The target is the Cyanophage baseplate Pam3 plug gp18 domain-containing protein, from Vibrionaceae.

Target sequence: MKVKFSFNTYYSETRVSVTLDSVGYDIELIWLDVEELWIASVYQNGRAVTEGRVVVVDMDLFGNIPNVGKLTFEGEKPNRNNIGVDCFLFYYEVSNV

Starting minibinder sequence: SRERRARIRILRAAASQLSEAIDNGTFDPALAFVLIVADIGLEMPGIDPAFRAALRRMKAKAEDPPEDPEEPLRRFLEAVEEFLRQ

Computed backbone of the complex, before any changes:
């Protein structure tokens, strides 16, 4: 199953709460004006699962976590204005045999 | 300075993600991290000239990558990690 996320990127710091495979997460995006890039952090029960990750497309944000699905940005190169326009965050459930 | 410390934190994050991308065999993200590291590093004042040259060389290579970029990527990661240890 593929889940598509919606962030309110009018703000340079935005957070969404989601449930993925029955686990609750908070996902935070922060835009860095000087460096011109997004930073992503993911929290579970207030504890950082991953933190301060530079956003690029096709990189699994859960890549260091065993037995979870893939959480990845896909589409065009991320910029300040295109998250949710032509660069999207998706979650893919663990592939079943 | 505060700005320099912030850039160093971002370089550390990008280097860690570059290492992960290389280890996972995902070279398109790895090349994106190279460009990010190079763009940030080349704008930092007073960086070591040898490191600046390495950033320029690898940025050029990332813009026209070889068929198998793994070895150049690992050598670049080593240079970045060495810079960050200083």
């Amino acid at each position: 199953m593929k889940v598509k996320f919606s962030f309110n990127t009018y703000y340079s710091e935005t957070r969404v709460s989601v449930t993925l495979d029955s686990v609750g997460y908070d996902i935070e995006l922060i835009w860095l004006d000087v460096e011109e890039l997004w930073i992503a952090s993911v929290y579970q029960n207030g504890r950082a699962v991953t933190e301060g990750r530079v956003v690029v497309v096709d990189m699994d944000l859960f890549g260091n976590i065993p037995n979870v699905g893939k959480l990845t940005f896909e589409g065009e190169k991320p910029n300040r204005n295109n998250i949710g326009v032509d660069c999207f965050l998706f979650y893919y459930e663990v592939s079943n045999v | 300075s505060r700005e320099r410390r912030a850039r160093i934190r971002i370089l550390r994050a990008a280097a860690s993600q570059l290492s992960e991308a290389i280890d996972n065999g995902t070279f398109d993200p790895a090349l994106a991290f190279v460009l990010i590291v190079a763009d940030i590093g080349l704008e930092m004042p007073g960086i070591d000239p040898a490191f600046r040259a390495a950033l320029r060389r690898m940025k050029a290579k990332a813009e026209d990558p070889p068929e198998d970029p793994e070895e150049p990527l690992r050598r670049f990661l080593e240079a970045v990690e060495e810079f960050l240890r200083q």

All structures and effects described here are computed predictions, judged at the binding interface, rather than measurements.

The first variant swaps I36L into the starting design, the initial template, and is predicted to bind much worse. Ile36, in the binder's second helix, rests against target Val54, whereas with leucine the complex cannot be placed reliably. Both side chains are hydrophobic and equal in size, so the position of the branch probably matters.

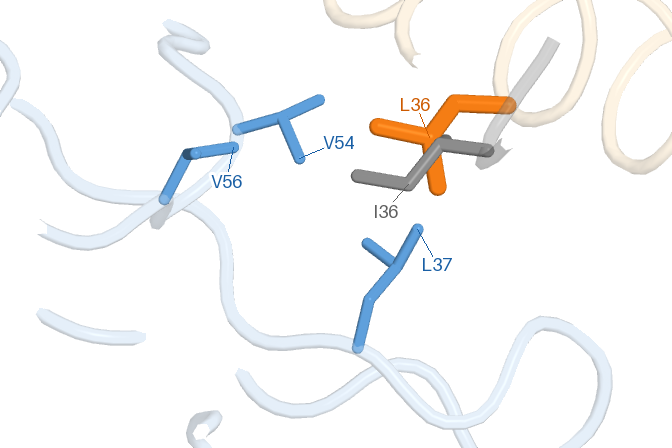
I36L beside target Leu37, Val54 and Val56, with the old side chain gray, the new one orange and the target's residues blue. Only one of the repeated predictions is pictured each time, with dashes for its possible hydrogen bonds; a bond that most other predictions lack is treated as absent in the text.

A13G, in the first helix, is predicted to weaken binding sharply. The binder's Ala13 only grazes target Gly52 and Val54, yet glycine leaves the binding arrangement uncertain. Losing so little contact hardly explains this, but glycine's flexibility may loosen the helix.

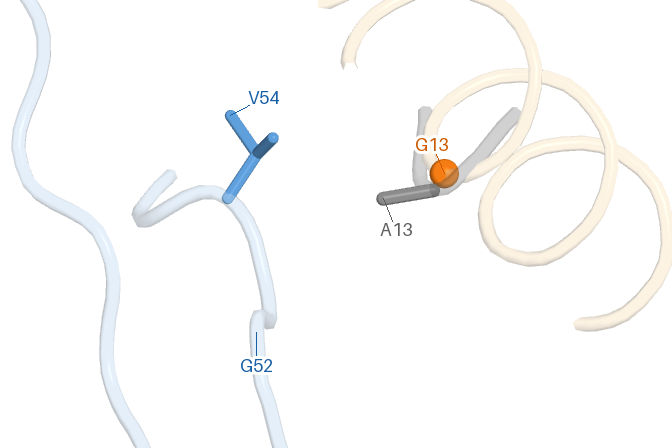
A13G, laid onto the template's pose, near target Gly52 and Val54.

The swap A21L is predicted to be very harmful. The binder's Ala21 lies against target Met59, and with leucine no dependable docking emerges. Leucine ordinarily pairs well with methionine, so the likely trouble is lack of room.

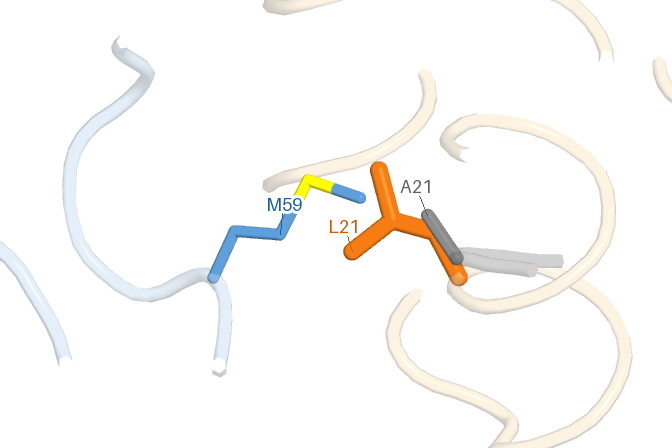
A21L next to target Met59.

With A21V at the same position, the variant is predicted to bind worse. Valine still touches target Met59, but the binder's Pro29 no longer does. Even two extra carbons may disturb the fit here, and valine suits a helix less well than alanine.

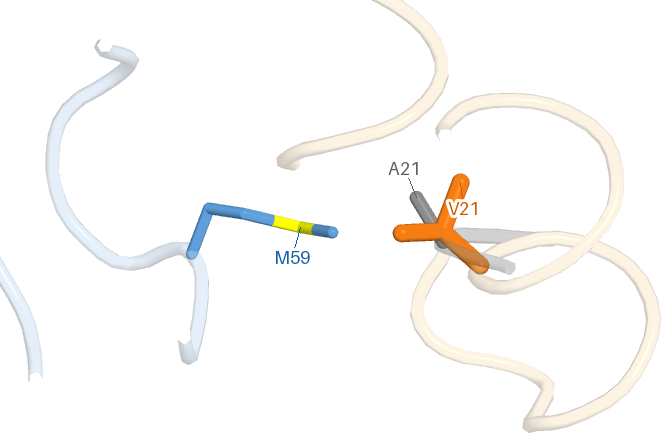
A21V next to target Met59.

Together, P29A and F33H are predicted to weaken binding greatly. In the template's second helix, Pro29 meets target Asp58 and Met59, while Phe33 covers Val54, Val56 and Met59. The variant has no well-defined placement. Polar histidine may be a poor partner for that greasy patch, though the loss of proline could also be responsible.

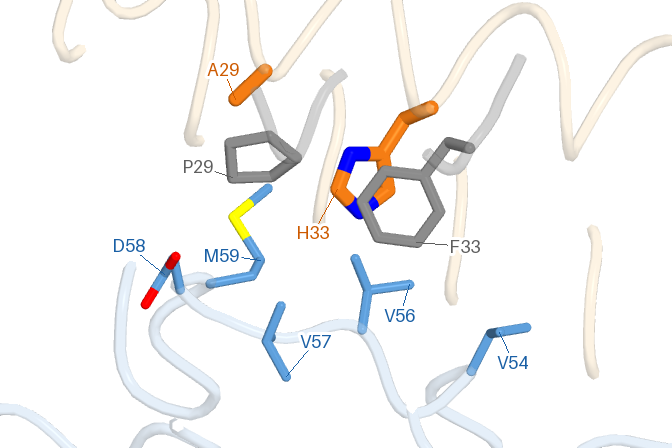
F33H and P29A by target Val54, Val56, Asp58 and Met59.

A variant combining R7K and Q17A is predicted to bind far worse, and its position on the target is unresolved. The binder's Arg7 merely brushes target Val34 and Glu35, whereas Gln17 lies against Arg53 and Val54 and hydrogen bonds to the Val54 backbone. Alanine cannot supply that side-chain bond, making it the likelier cause, although neither swap is tested alone.

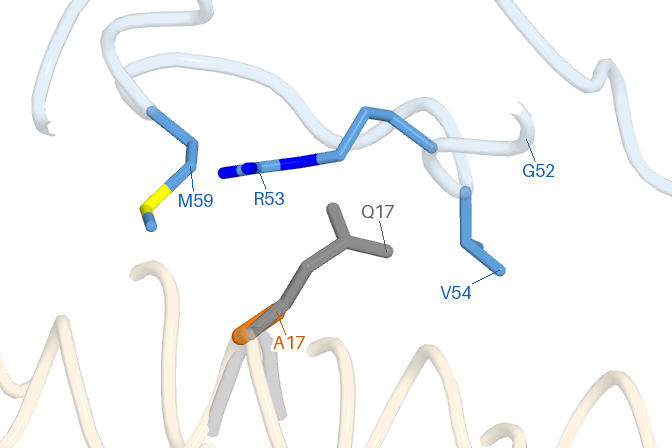
Q17A, laid onto the template's pose, near target Arg53, Val54 and Met59.

For A14G, the predicted effect is very harmful. The binder's Ala14 has only a glancing contact with target Val54, but without its methyl group no convincing complex forms in the model. As at position 13, a less stable helix is a plausible reason.

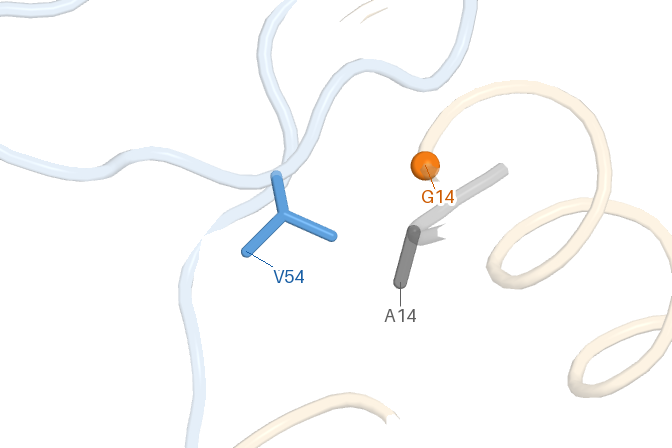
A14G near target Val54.

E20M is predicted to weaken binding severely. Glu20, in the binder's first helix, forms a salt bridge with target Arg53. Uncharged methionine cannot replace it, and the docking becomes doubtful, suggesting that this charge pair helps hold the binder in place.

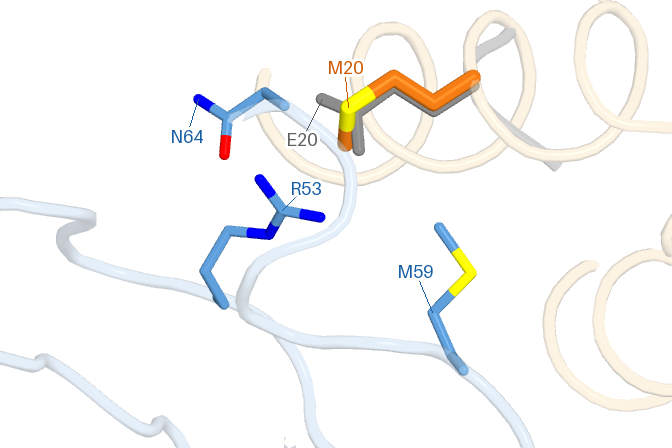
E20M, laid onto the template's pose, near target Arg53, Met59 and Asn64.

The pair I40V and E81R is predicted to strengthen binding. Ile40, in the binder's second helix, presses against target Glu35, which the shorter valine only skims. Position 81, in the fourth helix, has no lasting target contact before or after. Elsewhere, the binder's Arg7 gains a salt bridge with Glu35, and Glu20 gains contact with target Met59. Valine may free Glu35 to pair with arginine, or the added positive charge may suit this acidic target, but the two effects cannot be separated. Both swaps are carried into the new template.

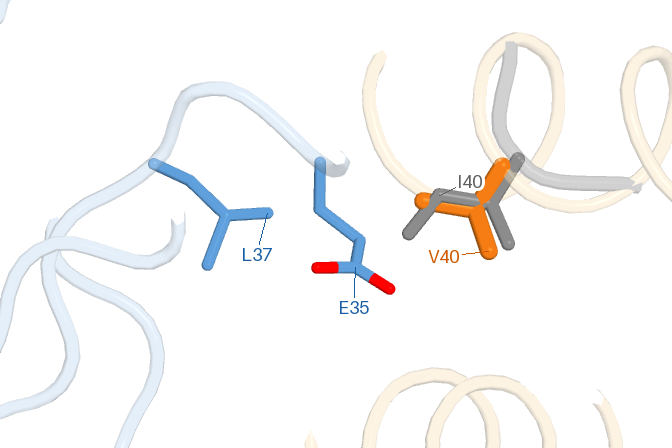
I40V beside target Glu35 and Leu37.

On this template, I10W is predicted to be highly harmful. Ile10, in the binder's first helix, nestles against target Leu32 and Glu35, while tryptophan yields no trustworthy arrangement. Its broad, rigid ring is probably too large for the space.

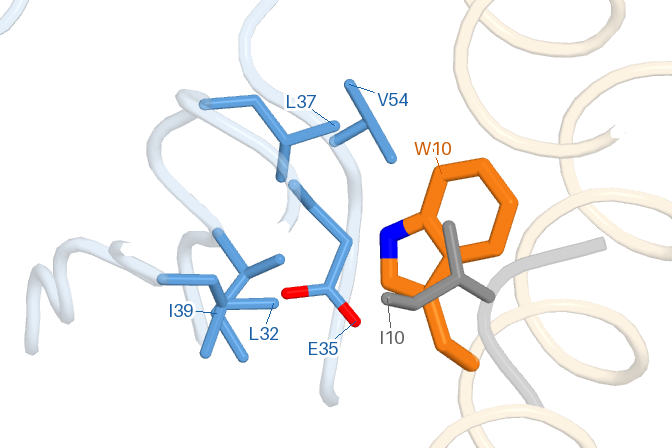
I10W among target Leu32, Glu35, Leu37, Ile39 and Val54.

With Q17E and F33Y, the variant is predicted to bind much worse and cannot be positioned with confidence. Glutamate lacks the donor group with which the binder's Gln17 can bond to the target's Val54 backbone. Tyrosine adds a hydroxyl where Phe33 meets the nonpolar target residues Val54, Val56 and Met59. Either change could leave a polar group buried without a partner.

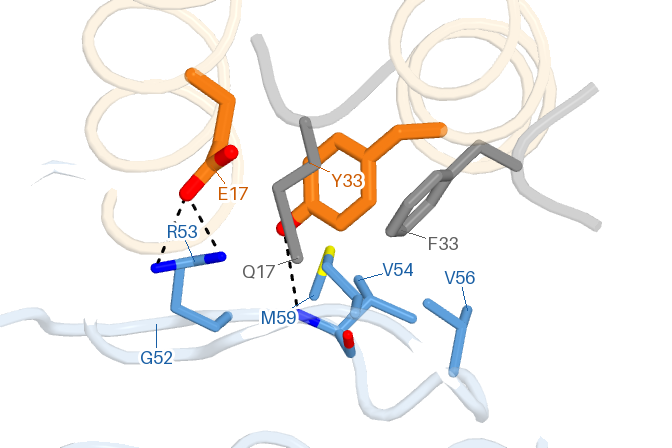
F33Y and Q17E by target Arg53, Val54, Val56 and Met59.

E20Y combined with P29G is predicted to weaken binding markedly, leaving the geometry of the complex unclear. Tyrosine removes the charge that pairs the binder's Glu20 with target Arg53, and glycine removes the proline ring that meets target Asp58 and Met59. The result agrees with E20M, but the glycine may contribute too.

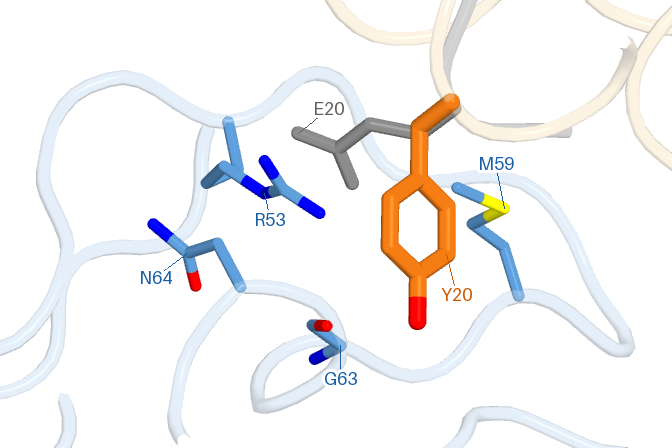
E20Y, laid onto the template's pose, near target Arg53, Met59, Gly63 and Asn64.

Two earlier swaps, I10W and Q17E, are predicted to be very harmful together, with no reliable fit to the target. They alter both the contact with target Leu32 and Glu35 and the bond to the Val54 backbone. Since tryptophan alone has a similar effect, this says little about the glutamate.

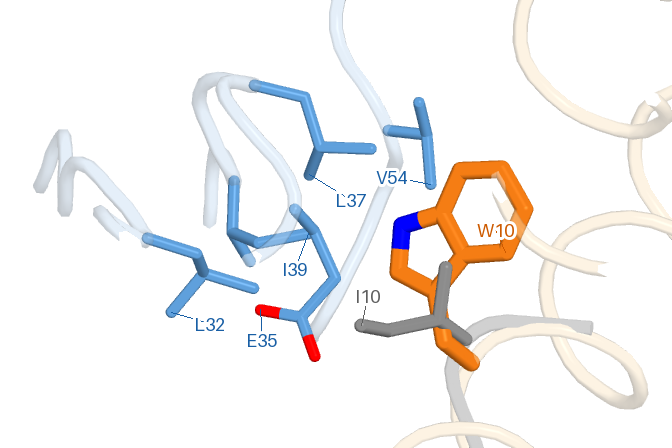
I10W, laid onto the template's pose, among target Leu32, Glu35, Leu37 and Val54.

The A21P variant is predicted to bind far worse. Where the binder's Ala21 meets target Met59, proline leaves the docking undetermined. It adds bulk and lacks the backbone hydrogen a helix needs, so, like leucine and valine, it may upset a local shape that alanine fits.

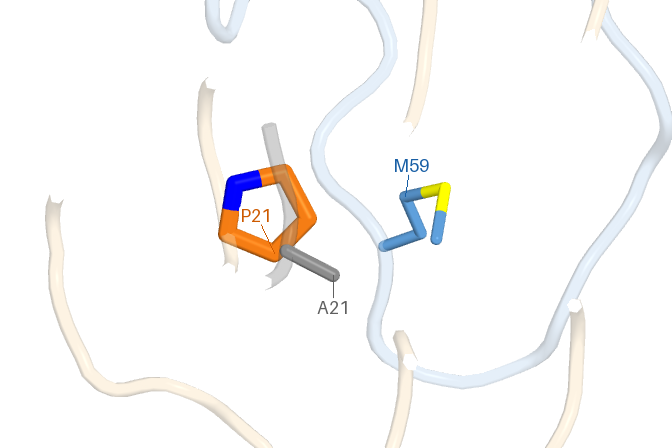
A21P next to target Met59.

Pairing Q17E with P69K is predicted to weaken binding greatly, and no credible complex results. The binder's Pro69, in the fourth helix, makes no consistent target contact, so suspicion falls on losing Gln17's bond to the Val54 backbone. A charge that might attract nearby target Arg53 does not appear to compensate, although an effect of P69K on the fold cannot be excluded.

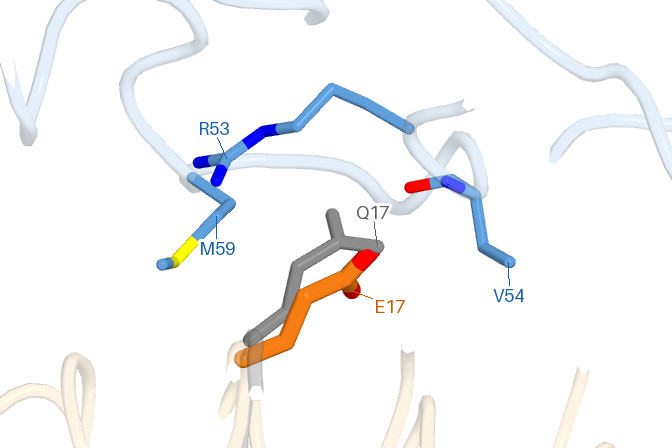
Q17E, laid onto the template's pose, near target Arg53, Val54 and Met59.

R7Y and A14M together are predicted to be severely harmful, leaving the binder's placement in doubt. Tyrosine cannot keep the salt bridge that Arg7 now makes with target Glu35, and methionine puts a long side chain where Ala14 just reaches target Val54. Lost charge, crowding or both could be at work.

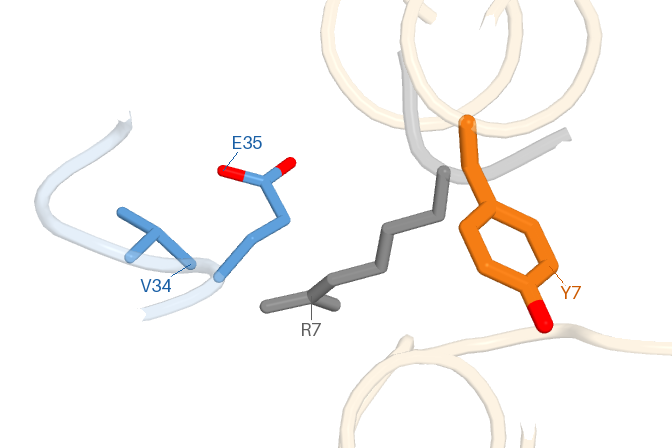
R7Y near target Val34 and Glu35.

F33L is predicted to strengthen binding. The binder's Phe33 spans target Val54, Val56 and Met59, and leucine keeps only the latter two. Met59 meanwhile gains contact with the binder's Gln17 and loses it with Ala21 and Pro29. A smaller side chain that remains nonpolar, unlike the histidine and tyrosine tried here, may let the surfaces settle together more comfortably. This variant becomes the template.

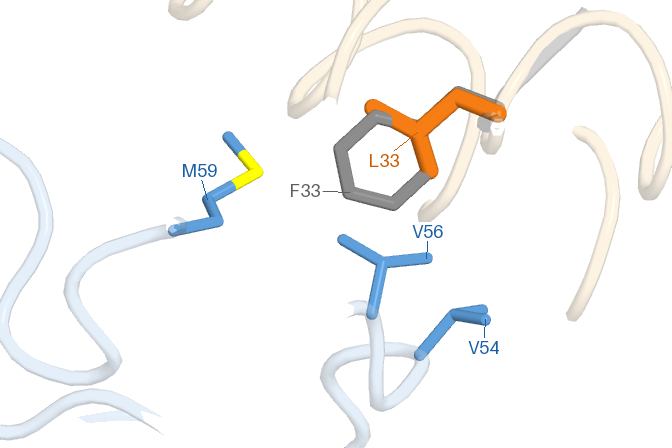
F33L beside target Val54, Val56 and Met59.

With A13P, the design is predicted to bind worse. The binder's Ala13 lightly touches target Gly52, proline also brushes Glu51, and the binder's Pro29 regains target Met59. These contacts do not explain the decline. Proline, like glycine, is a poor helix former, which could account for both results at this position.

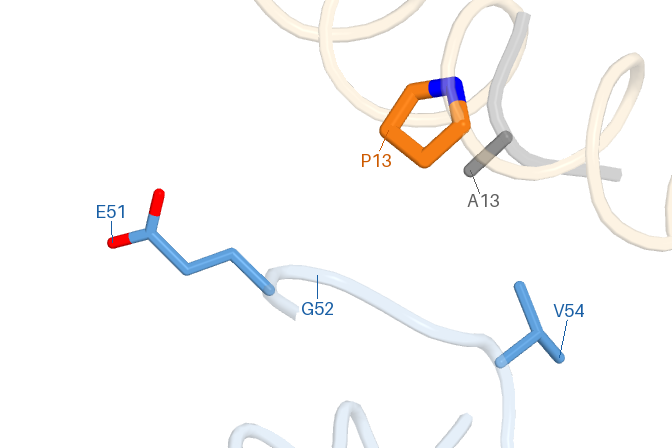
A13P near target Glu51, Gly52 and Val54.

The combination of E20Q and A32L is predicted to weaken binding substantially. In the template, Glu20 pairs with target Arg53 and lies against Met59, Gly63 and Asn64. Glutamine keeps only Gly63 and adds a hydrogen bond to the backbone of target Asp60. Leu32 on the binder touches target Val56, as alanine does, while Pro29 regains Met59 and Leu33 reaches Val54. The lost salt bridge plausibly outweighs these additions, though the bulkier leucine may share the blame.

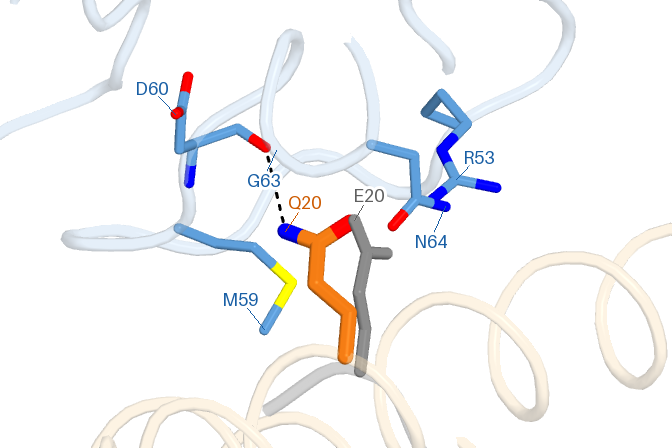
E20Q by target Arg53, Met59, Asp60, Gly63 and Asn64.

The best design overall carries F33L, I40V and E81R. It is predicted to bind far better than the starting design, and its interface is modelled with confidence.

Final sequence: SRERRARIRILRAAASQLSEAIDNGTFDPALALVLIVADVGLEMPGIDPAFRAALRRMKAKAEDPPEDPEEPLRRFLEAVREFLRQ

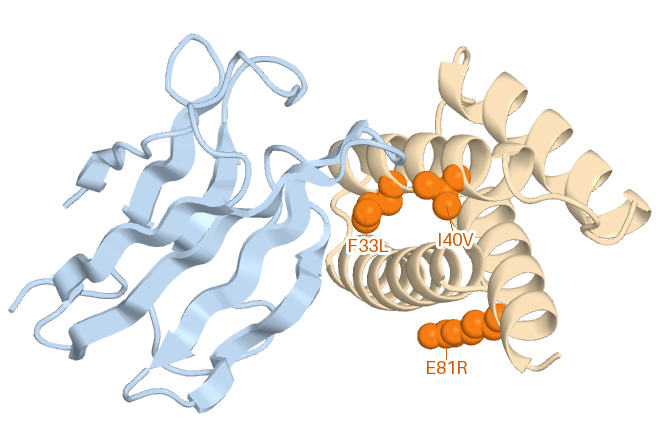
The whole final complex, with the target pale blue, the binder pale orange and the side chains that differ from the start as orange spheres.

For this target, the predictions favor two helices that present moderately sized nonpolar side chains between two salt bridges. The binder's Ile10 meets target Leu32 and Glu35, Ile36 meets Val54, and Ala32 and Leu33 meet Val56, with Leu33 also reaching Met59 and Pro29 resting on Asp58. Shape counts as much as hydrophobicity: leucine is preferred to phenylalanine at position 33, but isoleucine to leucine at 36.

The favored polar partners are the binder's Arg7 for target Glu35, Glu20 for target Arg53, and Gln17 for the Val54 backbone. The case is clearest for Glu20, since the other two are changed only alongside further swaps. Val40 and Arg81 are likewise supported only as a pair.

Alanine is favored at binder positions 13, 14 and 21, even where it makes little contact. The predictions argue against glycine or proline at the first-helix sites where they are tried, extra bulk at 10 or 21, loss of the negative charge at 20 and, less certainly, polar rings at 33.